# Editing a minibinder against dihydrofolate reductase

Our target is dihydrofolate reductase, the enzyme that reduces dihydrofolate to tetrahydrofolate. The site we are looking at spans helices and loops, where hydrophobic side chains lie among charged ones.

Here is the target: MMSHIVAMDENRVIGKDNGLPWHLPADLAYFKRVTMGHAIVMGRKTFEAIGRPLPGRENIVVTRNRSFRPEGCLVLHSLDEVKQWAAGRNDEEVFIIGGAELFQATMPLADRLYVTKIFASFPGDTFYPPISEQEWEIVSYTQGTIDEKNRYDHAFLIYERKTGRA

And here is our starting minibinder, 79 residues long: DKAMEKVKELAQKVVEYWKSQGFKVLEVNYFVMEDDGKYYARIHLEDKNGDLYAVFLGYKRNEDNPDTVDVKEFQLFLF

This is the structural model for those sequences.
């Protein structure tokens, strides 16, 4: 089972200049809780921003650079390798965590989307693909709480791909 | 590289801020990403509960003065 996990604003902004345009600690905690004990798949730029493998999770980095060999990670070099690797996982849930290029490339393969919607607009140059209501159904909606550390209104949504060719 | 010296100076102010908030600074790394030519500082932190964080800072070389940089982004990650 392949899932995406991503936070975005009202316009599907997910980043600017290899980063997030917002600070929302509740989303960081949600990300950690949902992904803990699972495989996480990321592009090289996302790995460099984090700087080391995330503990308690199997870390997979996707890059065409065959010389890139970070310690503690499995490196895959193409979408076909990601697809083959995922197929060998006995339906274990694996998480695509970004960036934008990887989200776009793996969207046709995804079964579930974990989306944190931030109800604000930010300047950004990196976007999540449109989520088609014809293909995706919201199966969970959890309202986030605004407080001193979480200054943006937000909600945690889970989408599942609609079954069959409905 | 004078721009990288400026990045280190600016990032050290961020280090001192997080220390003042009770975080232990574990590591600071500086690098240039070849893909975009920007300067980065990454700061690894630990809070009082042992939870780990990464602060990621991006800088672009100033177009008018190549010896300095403009601050472009700030990010925080929880491990």
């Amino acid at each position: 089972m392949m899932s995406h996990i991503v936070a975005m604003d009202e316009n599907r902004v997910i980043g600017k200049d290899n980063g997030l345009p917002w600070h929302l600690p509740a989303d960081l905690a949600y990300f950690k809780r949902v992904t803990m004990g699972h495989a996480i798949v990321m592009g090289r730029k996302t790995f460099e921003a984090i700087g080391r493998p995330l503990p308690g999770r199997e870390n997979i980095v996707v890059t065409r650079n065959r010389s890139f060999r970070p310690e503690g990670c499995l490196v895959l070099h193409s979408l076909d390798e990601v697809k083959q690797w995922a197929a060998g996982r006995n339906d274990e849930e694996v998480f695509i965590i970004g960036g934008a290029e990887l989200f776009q490339a793996t969207m046709p393969l995804a079964d579930r989307l974990y989306v944190t919607k931030i109800f604000a607009s930010f300047p950004g140059d990196t976007f999540y693909p449109p989520i088609s209501e014809q293909e995706w159904e919201i199966v969970s909606y959890t309202q986030g709480t605004i407080d001193e550390k979480n200054r943006y209104d937000h909600a945690f949504l889970i989408y599942e791909r609609k079954t069959g060719r409905a | 590289d004078k721009a990288m010296e400026k990045v280190k100076e600016l990032a050290q102010k961020v280090v001192e801020y997080w220390k003042s908030q009770g975080f232990k600074v574990l590591e600071v790394n500086y690098f240039v990403m070849e893909d975009d030519g920007k300067y980065y500082a990454r700061i690894h932190l630990e809070d009082k509960n042992g939870d780990l964080y990464a602060v990621f800072l991006g800088y672009k070389r100033n177009e008018d003065n190549p010896d300095t940089v403009d601050v472009k982004e700030f990010q925080l990650f929880l491990f």

Every structure and every change in binding here is computed; none is measured. Each round makes one edit to the best design so far, which we call the incumbent.

## Round 1: M33L

We begin on the binder's first strand, where M33 rests against the target's E48, and substitute leucine. The edit is predicted to strengthen binding, and we carry it forward.

L33 lies against the target's K45, and the pose shifts: the binder's Y17 and W18 reach the target's P21, and its E27 forms a salt bridge with the target's R52. The gain may owe as much to this reseating as to leucine's own contact.

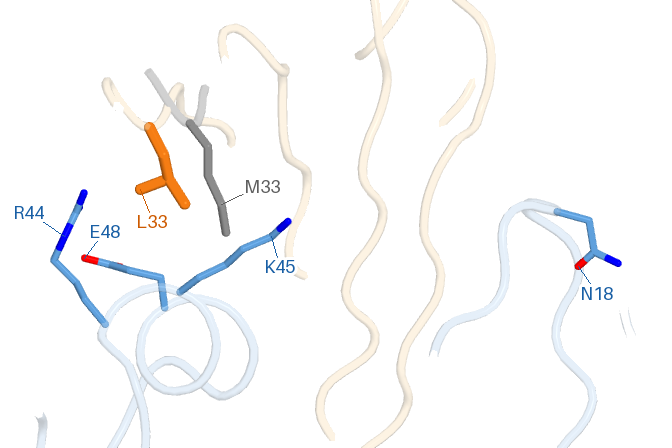
M33L near the target's K45 and E48, with the old side chain in gray, the new one in orange and target residues in blue. Each close-up shows one of several predicted models, with close polar atoms joined by dashes; the description keeps to bonds found in a majority of the models.

## Round 2: F31E

On the same strand, F31 leans on the target's E48. We make it glutamate. This variant ranks far worse, and the incumbent stays.

No reliable pose emerges, so we have no new contacts to inspect. Plausibly, the edit both removes a packing surface and sets one negative charge beside another.

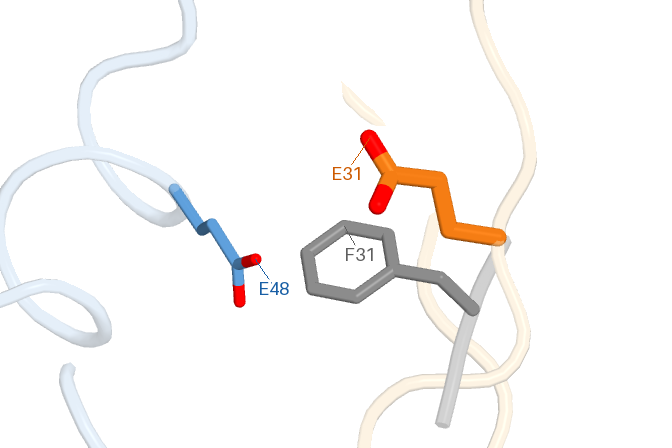
F31E beside the target's E48.

## Round 3: F74D

On the fourth strand, F74 touches the target's K16 and P21 and shares a backbone hydrogen bond with that lysine. Aspartate here is predicted to destabilize the complex greatly, so we drop it.

D74 holds no lasting contact, the pose moves, and the binder's Y17 and W18 come away from P21. A small, charged side chain is probably a poor partner for proline's nonpolar ring.

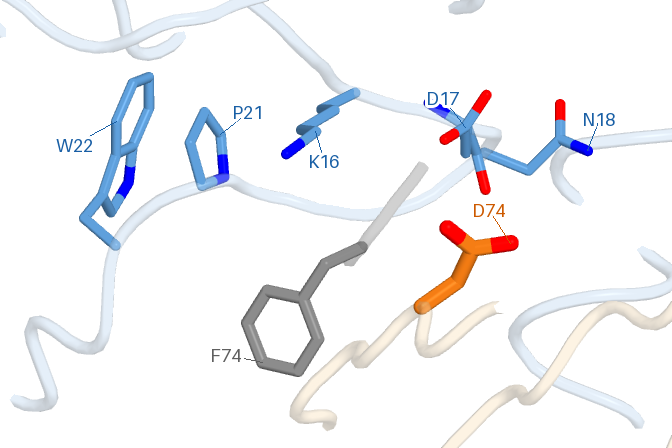
F74D with the target's K16, D17, N18, P21 and W22.

## Round 4: F74Y

Take the same F74, against the target's K16 and P21, and try tyrosine. The result is expected to be a stronger binder and becomes the incumbent.

Y74 keeps the P21 contact but gives up those with K16. Since aspartate also loses K16, the ring against proline looks like the important feature. The contacts do not explain what the added hydroxyl contributes.

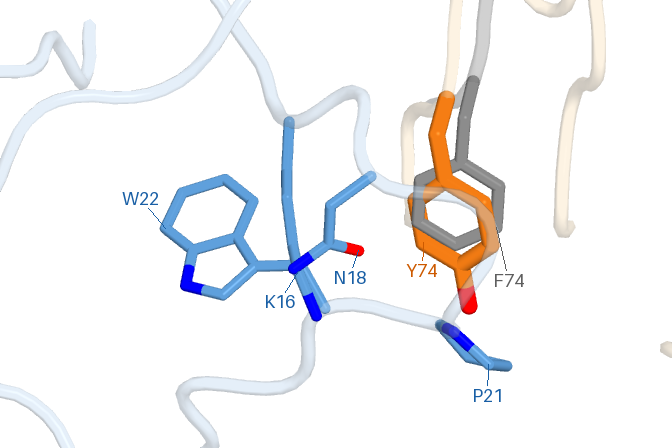
F74Y with the target's K16, N18, P21 and W22.

## Round 5: A54L

A54, on the third strand, sits against the target's I50, and we change it to leucine. Binding is predicted to weaken sharply, and we keep alanine.

The binder can no longer be placed with confidence. My reading is that the strand lies so close to I50 that a larger side chain has no room, however hydrophobic it is.

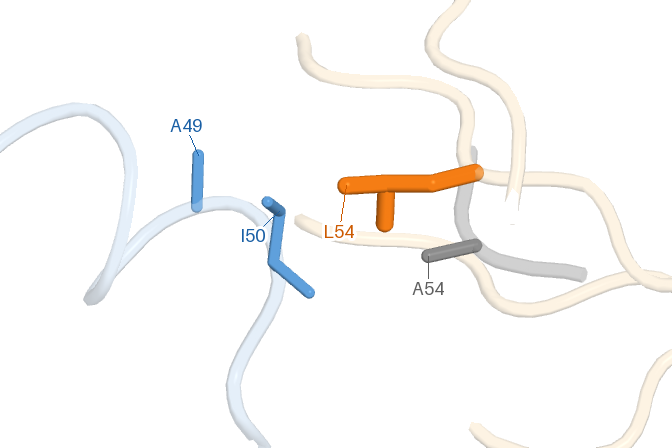
A54L beside the target's A49 and I50.

## Round 6: R42V

R42, on the second strand, forms a salt bridge with the target's E48, hydrogen-bonds to that residue's backbone and touches nearby G51. With valine in its place, the design ranks far worse and is set aside.

Again the pose is uncertain. Valine has neither arginine's reach nor its polar groups, so the loss of the hold on E48 is a likely cause.

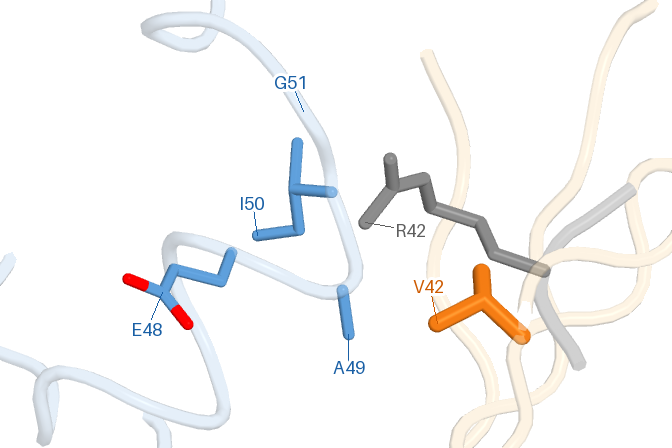
R42V with the target's E48, A49, I50 and G51.

## Round 7: L76V

Back on the fourth strand, L76 contacts the target's H23 and L28. We put in valine. This is predicted to stabilize the complex greatly, giving us a new incumbent.

V76 touches the same residues, so the contacts alone cannot account for the gain. Valine favors strand geometry, and its smaller size may let the surfaces settle together more easily.

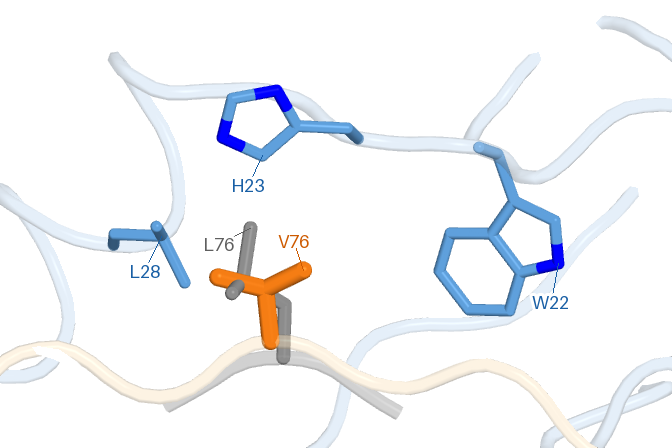
L76V with the target's W22, H23 and L28.

## Round 8: K72I

K72, on the same strand, only grazes the target's K16 and D17. Changing it to isoleucine leaves predicted binding about the same, and the incumbent stands.

I72 brushes those residues and the target's N18. Such a marginal position seems to need no charge.

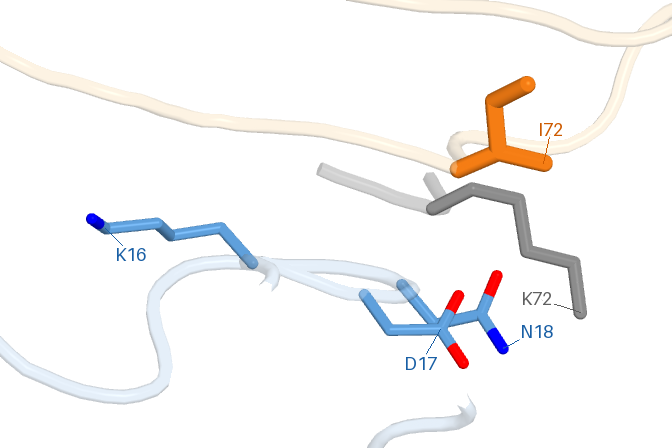
K72I near the target's K16, D17 and N18.

## Round 9: V15I

In the binder's first helix, V15 has no persistent contact with the target. We try isoleucine. The variant ranks about level with the incumbent, so valine stays.

I15 finds no steady partner either, which is probably why the extra carbon matters so little.

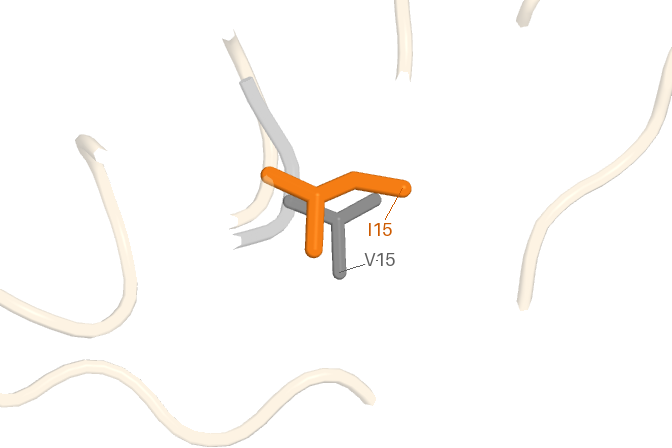
V15I, with no target residue close enough to be drawn.

## Round 10: E73I

In the incumbent, E73 on the fourth strand forms a salt bridge with the target's K45. Isoleucine here is predicted to weaken binding, and we leave it behind.

I73 merely skims the target's G15, K16 and K45, and the binder's F56 loses touch with K45. The binder's Y74 picks up the target's L20, but that apparently cannot repay the lost charge pair.

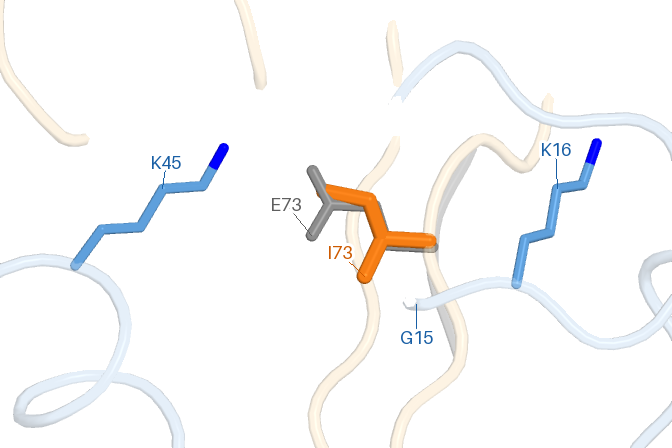
E73I with the target's G15, K16 and K45.

## Round 11: Q75W

Further along that strand, Q75 has no steady target partner in the incumbent. We replace it with tryptophan. This design is expected to be a much weaker binder, and glutamine stays.

W75 does reach the target's I14 and G15, but the binder's F31 comes off the target's E48. The bulky ring may win its contacts by disturbing the fit elsewhere.

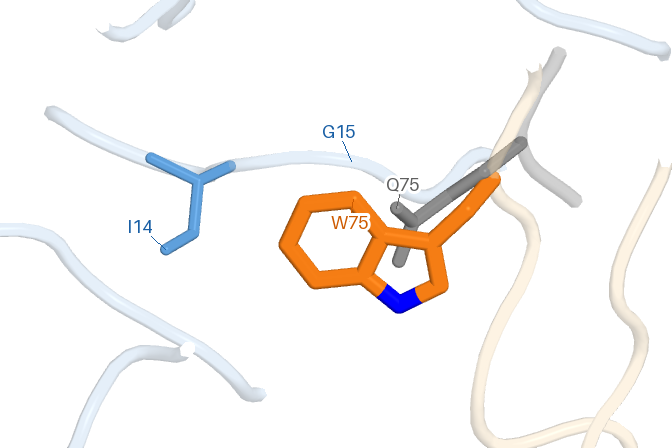
Q75W beside the target's I14 and G15.

## Round 12: F56Y

F56, on the third strand, lies against the target's K45 and A49. We add a hydroxyl by making it tyrosine. The variant ranks worse and is not kept.

Y56 retains A49 but loses K45. Perhaps the hydroxyl is awkward to accommodate and displaces the ring. Compare binder position 74, where the same substitution helps: the surroundings decide.

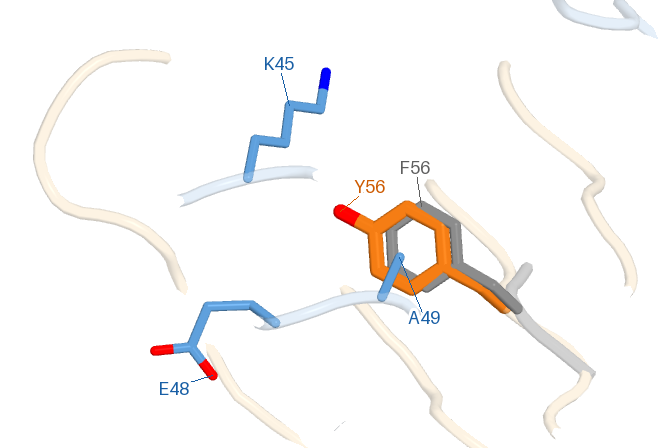
F56Y with the target's K45, E48 and A49.

## Round 13: K72P

We return to K72, in glancing contact with the target's K16 and D17, and try proline. The edit is predicted to destabilize the complex, so lysine remains.

P72 just brushes D17, and the binder's D36 gains a salt bridge with the target's K45. Because isoleucine is tolerated here, I suspect the backbone: proline lacks an amide hydrogen and tends to distort strands.

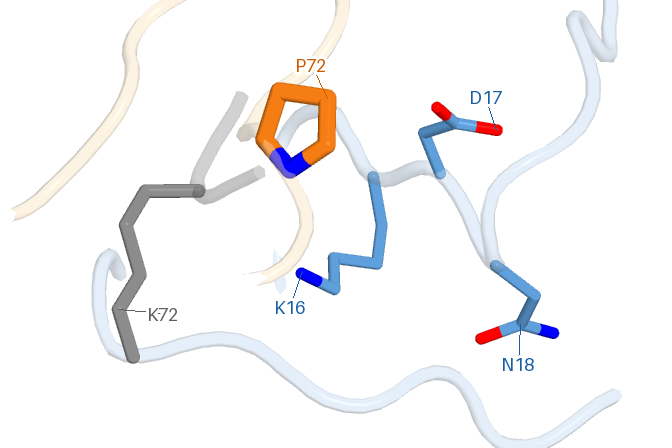
K72P near the target's K16, D17 and N18.

## Round 14: R42Q

R42 still holds the target's E48 by side chain and backbone, and touches its A49 and G51. This time we use glutamine. Binding is predicted to weaken, and we keep arginine.

Q42 preserves the hydrogen bond to E48's backbone but loses the salt bridge and the packing. Elsewhere, the binder's H44 and V71 gain contacts with the target's R52 and N18, respectively. Glutamine seems to do part of arginine's job, which would fit the heavier penalty for valine.

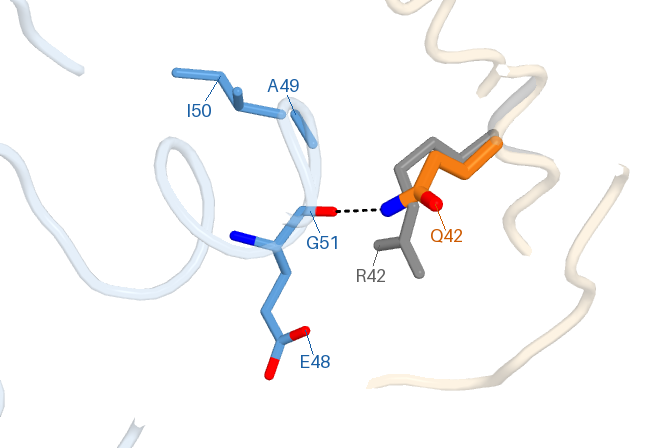
R42Q with the target's E48, A49, I50 and G51.

## Round 15: W18Q

W18, in the binder's first helix, now rests on the target's H23. We swap it for glutamine. The design ranks far worse, and the incumbent holds.

Q18 makes only faint contact with the target's P21, while the binder's F77 gains the target's T46. The helix probably needs tryptophan's broad ring to engage the loop carrying H23.

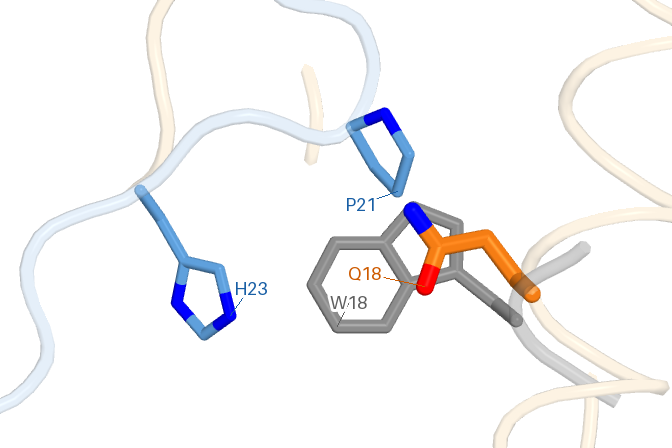
W18Q near the target's P21 and H23.

## Round 16: K38R

K38, in a binder loop, sits near another positive charge, the target's K45. With arginine there, predicted binding is essentially unchanged, and the edit is not adopted.

R38 gains a salt bridge with the target's D125 but remains close to K45. The binder's V14 and Y74 also add contacts, with the target's P21 and W22. An exposed salt bridge may be worth little in water, and the like charges are still neighbors.

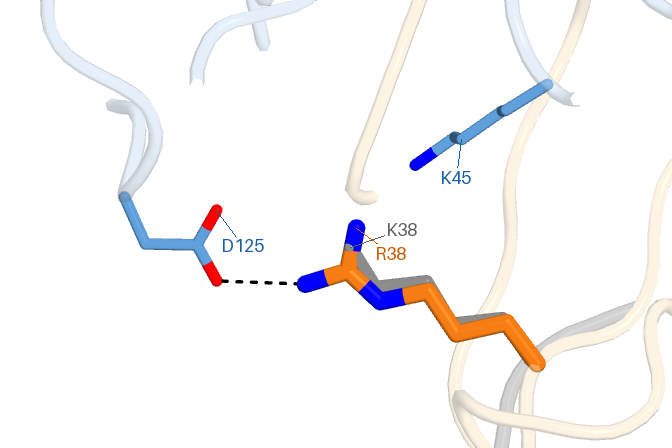
K38R with the target's K45 and D125.

## The design with M33L, F74Y and L76V

The best design overall is the incumbent from round 7, carrying M33L, F74Y and L76V. It ranks far better than the start, and its interface is predicted with confidence.

Here is its sequence: DKAMEKVKELAQKVVEYWKSQGFKVLEVNYFVLEDDGKYYARIHLEDKNGDLYAVFLGYKRNEDNPDTVDVKEYQVFLF

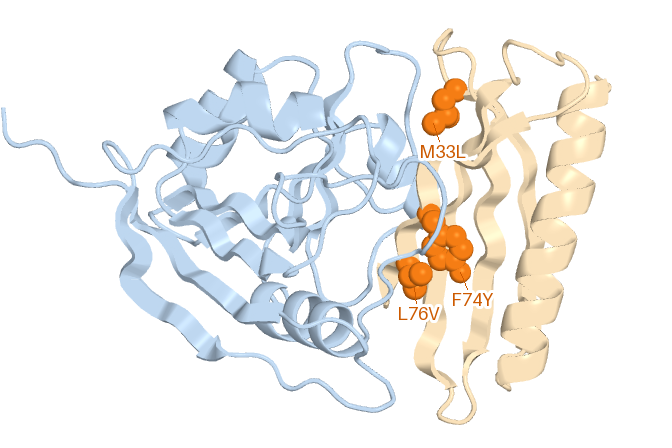
The whole final complex, with the target in pale blue, the binder in pale orange and the side chains changed by M33L, F74Y and L76V as orange spheres.

So what does this target want? Along its P21, H23 and L28, the predictions favor aromatic rings at binder positions 18 and 74, tryptophan and tyrosine respectively, and a compact valine at 76.

Along the target's helix from K45 to I50, they favor nonpolar packing from the binder's F31, L33 and F56, with a small residue at 54. They also favor complementary charges: binder R42 for target E48, and binder E73 for target K45. The binder's F77, L78 and F79 extend the modelled interface over the target's L28, K32, I50 and L54, though no round tests them.

The predictions disfavor acids in place of the rings at binder positions 31 and 74, extra bulk at 54 or 75, a hydroxyl at 56 and proline at 72. They also argue against giving up the ring at 18 or the charges at 42 and 73, even when new contacts appear elsewhere.